The target was the CheY-P phosphatase CheC from Planctomycetota, or possibly one domain of it. Its site was a largely helical surface, bordered by loops, that mixed nonpolar side chains with serines and acidic residues.

Target sequence: MVISPERLRMLEVIMKLSIDNASRALSKTLRTGAKITLSKIYMADFNEATEKMNTDTREMTGIIVNFKGNFGCKMLFMLPLEGSTILTDYYLRLPVGTTKEFNTDTESVSQELGNILASHISNTLVSDFDATLLPEPPQVHNDYAGIIFSSLLLEQGIYSDQLLLVETIFEICKTEIICYLFLLPELASLGKLLDAIGERK

Starting design, an 85-residue minibinder: GDRDREREREERRDRRFEFLAKLIQALRDLRRRNEERGEDGLERDEVEAIIREAVREMEEQGPLSPALREDFQALARRARKLVRN

Backbone model:
């Protein structure tokens, strides 16, 4: 499947808005200047995306959200454990550096991040449509980026040669952390989504 | 020492990557062959055969620790979700 440059630019605008809204909500929840910024968005083939994730050796907290409704889609957000532990300390009102490893607190706070991202992405994408894109409860994993990514792609990768990759920068505690946000629409759903976006102008 | 433990963690990671790559490649090849025959989806016997062959190939490269076997089973559960219902 090939996405026109015009449709990709429209999707970039929508995704940037969704991420900015989620970022503001996160900052309010944490009462700090946490920020998530879209860096770039592009279609990547399966092999390129896999190679990119496999070169990242950081321990990652992966957050997976399935969306149900008129569009079939999965979201994967990955941030290094460094970021998810700092996030956990802020959420629990603890000194930065208190949380040192992935634990049940990190999992729960990561689930809340997933809820915030998914809600704002779904709301922004379908706000003016007579349609629904309802997030299911987030699933959280802690592993190498390549393992998390390829495990999710196992289902999607056998049917598609290309994926939508959104690179983001997570900024918290004056640290910029490169993170990944993947949107994995079902093949039939991507065309419908892009057509709906085109009607909104 | 510590370098040996780090090397072992990296090897376990690499073996998990390799197993997953074998599964994905074999499943894509199977899907392509089934489509050429006009068949939809993947049958349980076909997916299980792919999983067994991938495990056998990994064992030929070296012994599988109990932890690594559990890792492979977790990955295989993801592949089993592709079975046509």
């Amino acid at each position: 499947m090939v996405i026109s440059p015009e449709r990709l630019r429209m999707l970039e605008v929508i995704m940037k808005l969704s991420i900015d809204n989620a970022s503001r909500a996160l900052s309010k929840t944490l009462r700090t200047g946490a920020k998530i910024t879209l860096s770039k968005i592009y279609m990547a083939d399966f092999n390129e995306a896999t190679e990119k994730m496999n070169t990242d050796t950081r321990e990652m907290t992966g957050i997976i959200v399935n969306f149900k409704g008129n569009f079939g889609c999965k979201m994967l957000f990955m941030l290094p454990l460094e970021g998810s532990t700092i996030l956990t300390d802020y959420y629990l009102r603890l000194p930065v550096g208190t949380t040192k490893e992935f634990n049940t607190d990190t999992e729960s706070v990561s689930q809340e991040l997933g809820n915030i991202l998914a809600s704002h992405i779904s709301n922004t994408l379908v706000s003016d449509f007579d349609a629904t894109l309802l997030p299911e409860p987030p699933q959280v994993h802690n592993d190498y980026a390549g393992i998390i990514f390829s495990s999710l792609l196992l289902e999607q990768g056998i049917y598609s040669d290309q994926l939508l990759l959104v690179e983001t920068i997570f900024e918290i505690c004056k640290t910029e952390i490169i993170c990944y946000l993947f949107l994995l629409p079902e093949l039939a759903s991507l065309g419908k989504l892009l057509d709906a976006i085109g009607e909104r102008k | 020492g510590d370098r040996d433990r780090e090397r072992e963690r990296e090897e376990r990671r690499d073996r998990r990557f390799e197993f997953l790559a074998k599964l994905i490649q074999a499943l894509r090849d199977l899907r392509r062959r089934n489509e050429e025959r006009g068949e939809d989806g993947l049958e349980r016997d076909e997916v299980e055969a792919i999983i067994r062959e991938a495990v056998r190939e990994m064992e030929e490269q070296g012994p599988l620790s109990p932890a690594l076997r559990e890792d492979f089973q977790a990955l295989a559960r993801r592949a089993r979700k592709l079975v046509r219902n």

All structures and outcomes described here were predicted by computation, and none was tested in an experiment.

In the starting model, binder helix 1 supplied most of the interface. Its Arg13 lay against target Tyr144, and its Phe17, Leu20 and Ile24 covered a strip that included target Ile147, Ser150 and Leu154. On either side, binder Arg16 and Arg28 formed salt bridges with target Asp143 and Asp161, respectively. From helix 3, binder Arg78 met target Ser151 and binder Ala79 met target Leu154.

The first trial tested p.Leu20Gln in helix 1, and next to the starting design this variant was predicted to bind far worse. Binder Leu20 had rested against target Ser150, whereas with glutamine the binder could not be placed reliably on the target. A polar amide is costly to bury without hydrogen-bond partners, which may explain the loss. Leucine was kept.

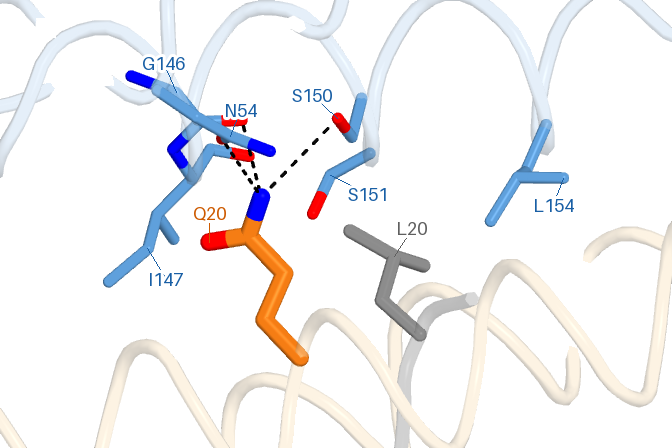
The p.Leu20Gln mutation, with the old side chain in gray, the new one in orange and target residues, including Ile147, Ser150 and Leu154, in blue. Each close-up shows one of several predicted models, with close polar atoms joined by dashes; the text counts only contacts that most of the models share.

The binder was next altered by p.Phe17Leu, which tightened its predicted grip on the target. Phenylalanine at this helix 1 position had contacted target Asn54, Tyr144, Gly146 and Ile147, and leucine kept all but Tyr144. Because glycine has no side chain, the target surface here is partly backbone, and a smaller nonpolar residue may have fitted it more easily than a rigid ring. This variant became the best design so far.

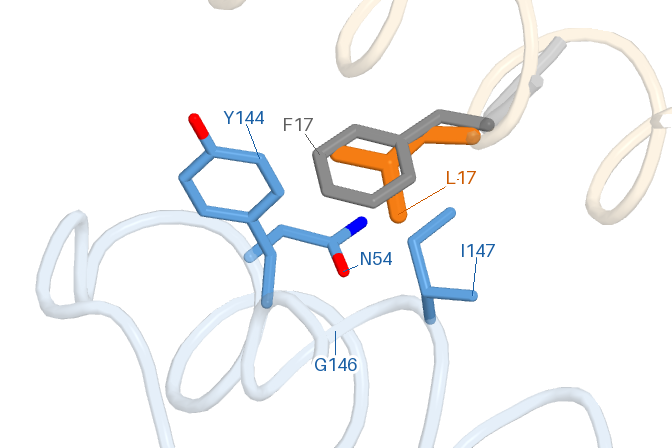
The p.Phe17Leu mutation beside target Asn54, Tyr144, Gly146 and Ile147.

In the p.Arg16Phe variant, modelled recognition of the target was poorer than in the best design so far. The ring preserved the helix 1 contact with target Ile147 and reached Ser151, but could not form arginine's salt bridge with Asp143, which passed to binder Arg12. Binder Leu20 exchanged target Ile147 for Leu154, and binder Arg28 lost target Ile158. The bulky ring may therefore have disturbed the neighboring packing, and it was not retained.

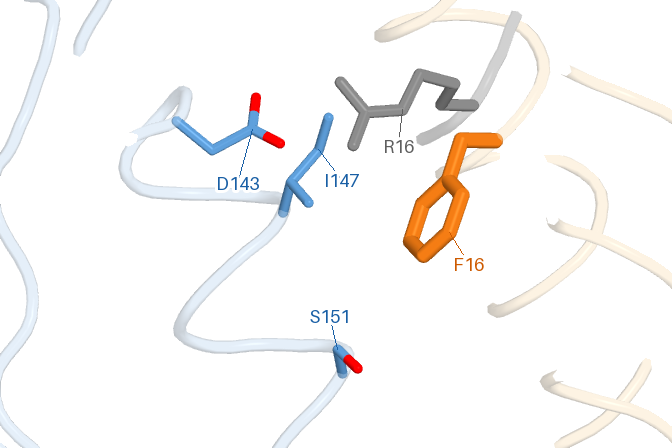
The p.Arg16Phe mutation with target Asp143, Ile147 and Ser151.

At the same position, p.Arg16Asp greatly weakened predicted binding. Aspartate still touched target Ile147, but the salt bridge was gone and the binder shifted on the site. In helix 3, binder Leu75 gained contact with target Leu154, while binder Leu82 left target Ile158. Repulsion between the new carboxylate and target Asp143 was a plausible cause, and Arg16 stayed.

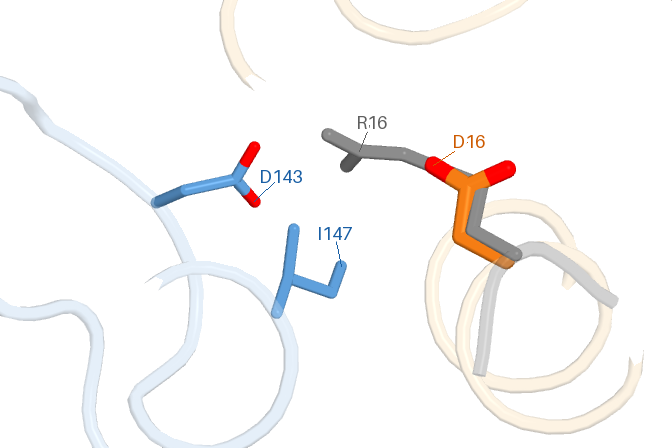
The p.Arg16Asp mutation with target Asp143 and Ile147.

The binder bearing p.Arg9Met was predicted to engage the target about as tightly as the best design so far. Arginine and methionine alike only grazed target Tyr144 from this early position in helix 1. The side chain probably lay too near the edge of the interface for its charge to matter, and the mutation was not carried forward.

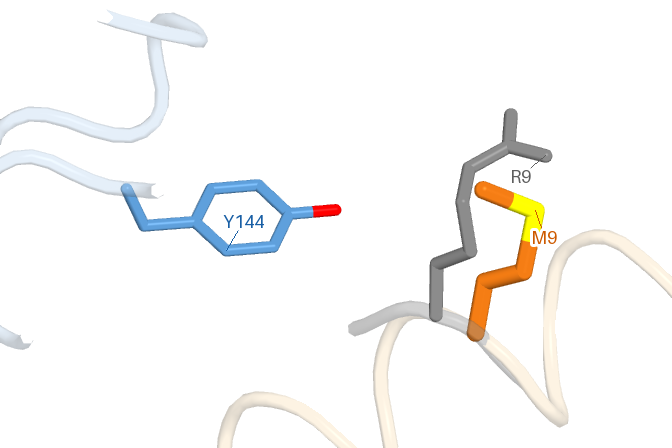
The p.Arg9Met mutation near target Tyr144.

For the p.Arg78Ile variant, computed affinity rose relative to the best design so far. In helix 3, arginine had leaned on target Ser151 and donated a hydrogen bond to its backbone. Isoleucine settled instead against target Leu154 and Glu155. Binder Leu82 also moved from target Ile158 to Gly157, and binder Arg28 lost a hydrogen bond to the backbone of target Ser160. Nonpolar packing around Leu154 apparently outweighed the lost polar contacts. Ile78 joined Leu17 in the best design so far.

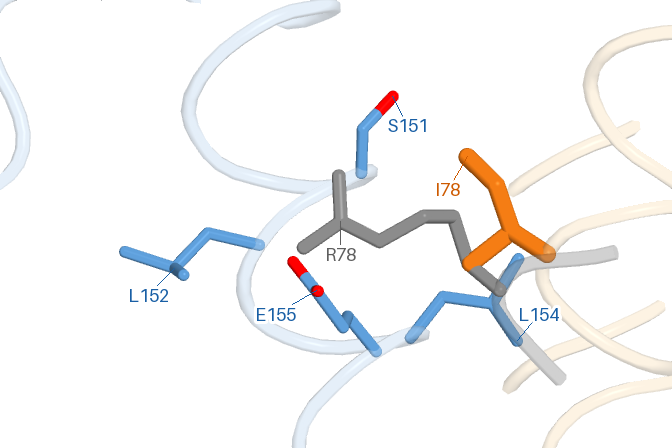
The p.Arg78Ile mutation with target Ser151, Leu152, Leu154 and Glu155.

Next to that design, the p.Arg16Tyr variant was predicted to bind far worse. Tyrosine stayed against target Ile147 and formed a hydrogen bond with Ser151, but gave up the salt bridge to Asp143. As with phenylalanine, binder Leu20 moved from target Ile147 to Leu154. Binder Ala79 lost target Leu154, although binder Leu27 gained target Ile158. The recurring shift of Leu20 suggested that aromatic rings crowded this part of the interface, and tyrosine was set aside.

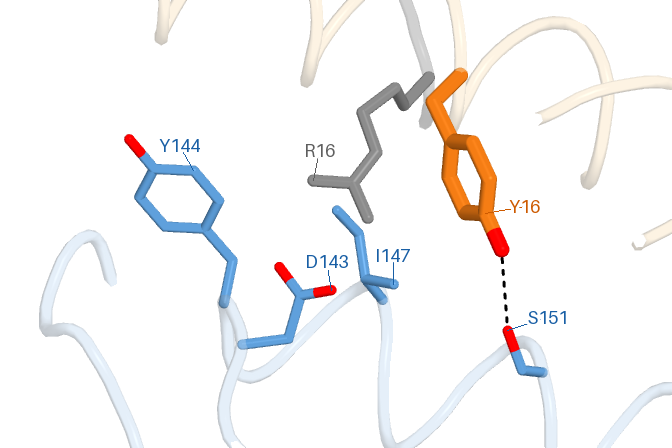
The p.Arg16Tyr mutation with target Asp143, Tyr144, Ile147 and Ser151.

The binder was then altered by p.Arg13Ser, which loosened its modelled grip considerably. Both the old and the new helix 1 residue touched target Tyr144, so the contacts alone did not explain the result. Arginine can lay its long chain and flat, charged tip across an aromatic ring, an interaction that serine probably could not match. Arg13 was retained.

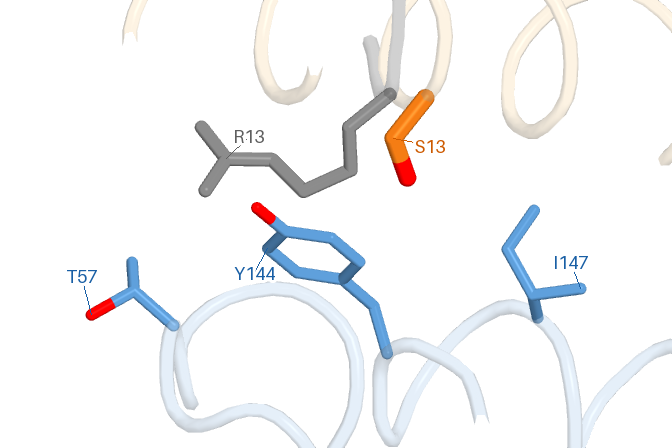
The p.Arg13Ser mutation with target Thr57, Tyr144 and Ile147.

In the p.Arg13Met variant, predicted recognition was poorer than in the best design so far, though the drop was smaller than with serine. Contact with target Tyr144 again persisted. The order of arginine, methionine and serine was consistent with contributions from both length and positive charge, since methionine offers reach without charge. Arginine again remained in place.

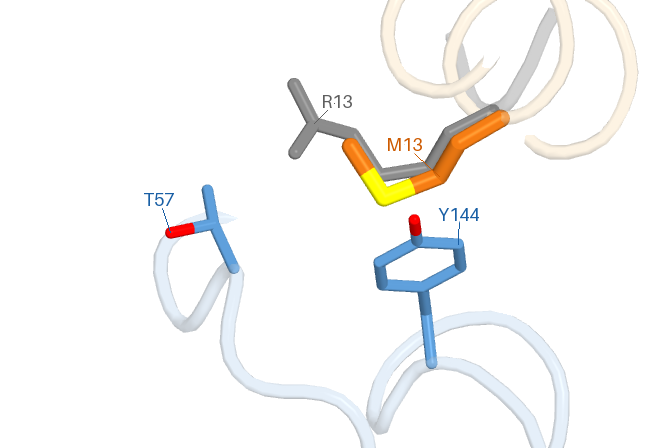
The p.Arg13Met mutation with target Thr57 and Tyr144.

The p.Glu35Ser mutation left predicted binding essentially unchanged. At the far end of binder helix 1, neither glutamate nor serine made a lasting contact with the target, so there was presumably little to gain or lose. The best design so far kept Glu35.

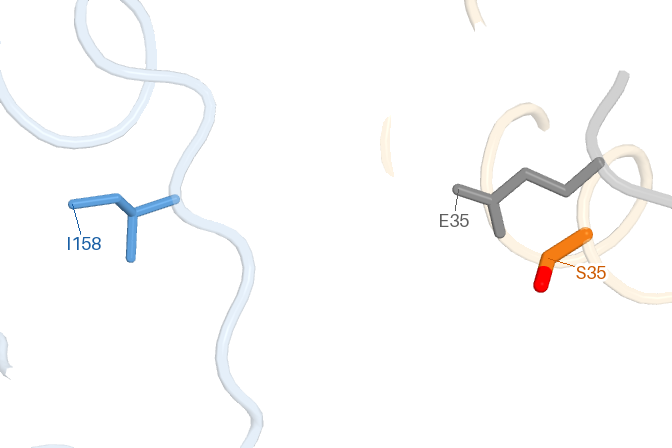
The p.Glu35Ser mutation, shown with target Ile158.

The p.Leu20Gln mutation was tried again, now alongside Leu17 and Ile78, and the binder bearing it was predicted to engage the target far less tightly than the best design so far. This time the complex could be modelled, with glutamine touching target Ile147 and Ser150 as leucine had. Binder Arg28 regained its hydrogen bond to the backbone of target Ser160, while binder Ala79 lost target Leu154. A large penalty in both backgrounds suggested that position 20 needed a nonpolar side chain, and leucine was kept.

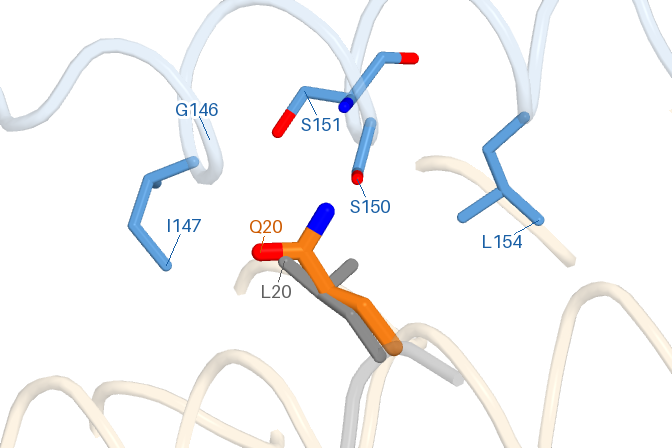
The p.Leu20Gln mutation with target Gly146, Ile147, Ser150, Ser151 and Leu154.

For the p.Arg31Leu variant, computed affinity fell sharply, and the mutation was dropped. In the best design so far, this helix 1 arginine only brushed target Ile158, yet with leucine no dependable binding arrangement emerged. So light a contact did not account for the effect. The positive charge may have complemented the acidic site or helped to stabilize the binder itself.

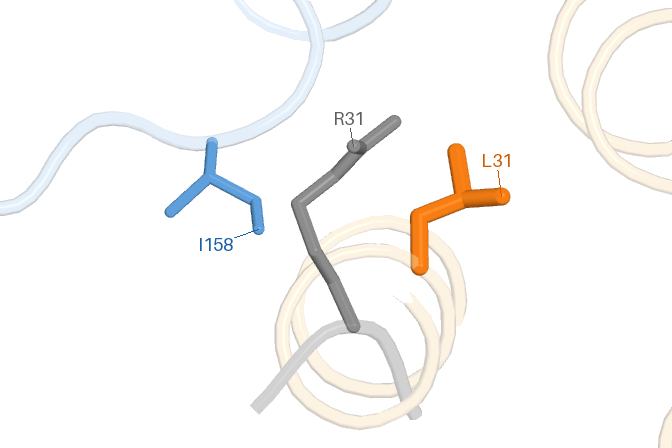
The p.Arg31Leu variant laid onto the earlier design's pose, with target Ile158.

Compared with the best design so far, the p.Leu23Pro variant was expected to bind far worse. Binder Leu23 had made only glancing contact with target Leu154, and the proline variant had no well-defined position on the target. Proline lacks the backbone hydrogen-bond donor that a helix relies on, so it probably distorted the middle of helix 1, the main binding element. Leu23 stayed.

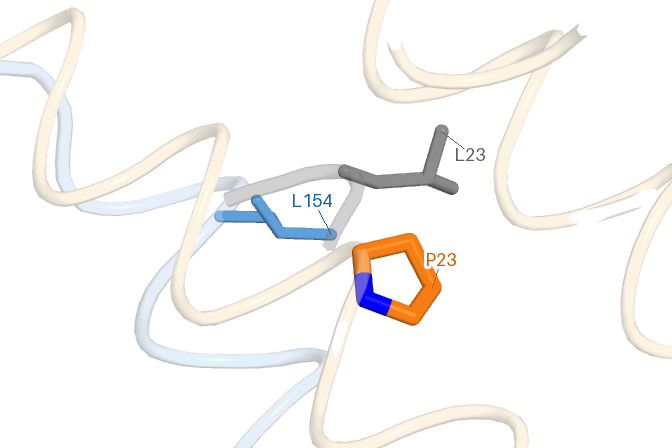
The p.Leu23Pro mutation near target Leu154.

The binder was altered by p.Arg16Met, and its predicted grip tightened. Methionine kept the contact with target Ile147, while binder Arg12 took over the salt bridge with target Asp143. The same handover had occurred with phenylalanine, so it could not by itself explain the gain. Unlike the aromatic residues, however, methionine left binder Leu20 against target Ile147. A slim, flexible, nonpolar chain apparently covered the isoleucine without displacing its neighbors. Met16 was carried forward with Leu17 and Ile78.

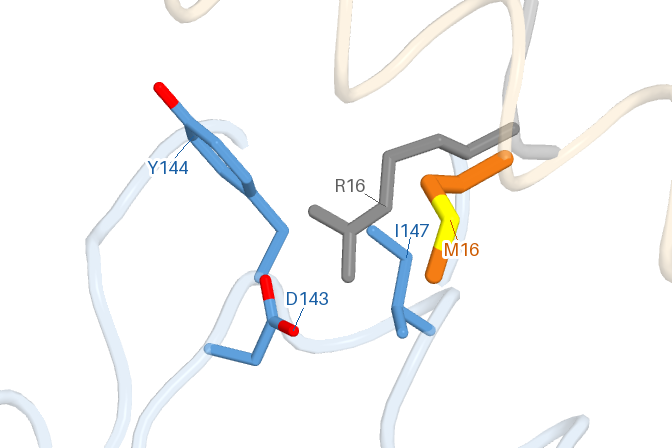
The p.Arg16Met mutation with target Asp143, Tyr144 and Ile147.

In the p.Leu75Glu variant, modelled recognition was about the same as in the best design so far. Leucine in binder helix 3 had skimmed target Ser151 and Leu154, whereas glutamate formed a hydrogen bond with Ser151. The cost of partly removing a carboxylate from water may have cancelled the benefit of that bond, and the mutation was not adopted.

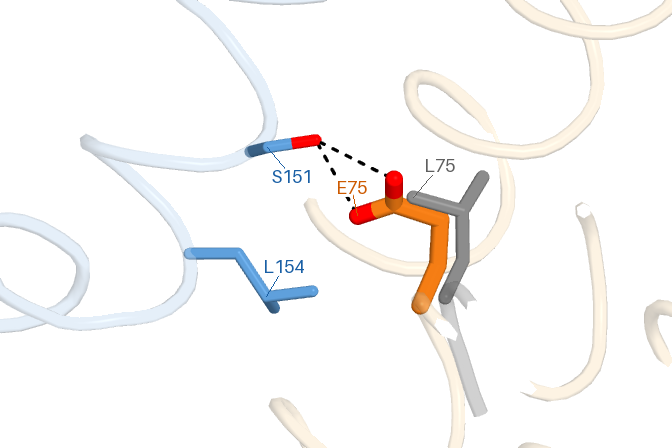
The p.Leu75Glu mutation with target Ser151 and Leu154.

The best design overall was p.Arg16Met/p.Phe17Leu/p.Arg78Ile. It was predicted to bind far better than the starting design, and its interface was modelled with confidence.

Final sequence: GDRDREREREERRDRMLEFLAKLIQALRDLRRRNEERGEDGLERDEVEAIIREAVREMEEQGPLSPALREDFQALARIARKLVRN

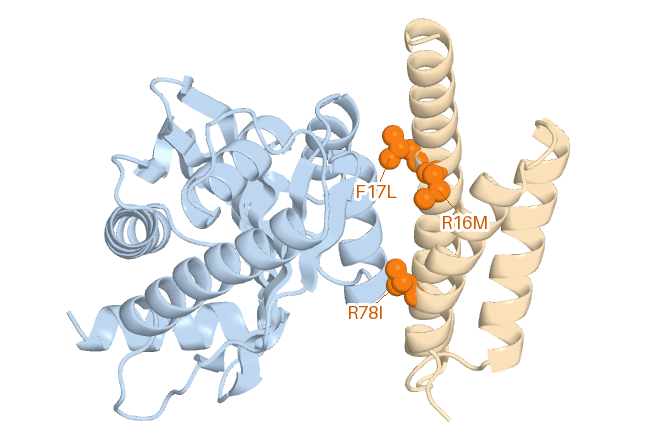
The whole final complex, with the target in pale blue, the binder in pale orange and the side chains that differ from the start as orange spheres.

Taken together, the predictions favored an unbroken helix 1 presenting aliphatic side chains to the target surface from Gly146 to Ile158. Binder position 16 did best with flexible methionine against target Ile147, position 17 with leucine beside target Asn54 and Gly146, and position 20 with leucine over target Ile147 and Ser150. On helix 3, isoleucine was preferred to arginine at position 78, against target Leu154 and Glu155. Binder Ile24, Leu27, Ala79 and Leu82 extended this nonpolar face, although they were not varied.

Around that core, the predictions favored keeping binder Arg13 on target Tyr144 and binder Arg31, which met target Tyr159 in the final model. Binder Arg12 and Arg28, also not varied, paired with target Asp143 and Asp161. The mutations tried at binder positions 9, 35 and 75 made little difference. The changes to avoid, according to the models, were aromatic or acidic residues at position 16, a polar residue at position 20, proline within helix 1, and loss of arginine at position 13 or 31.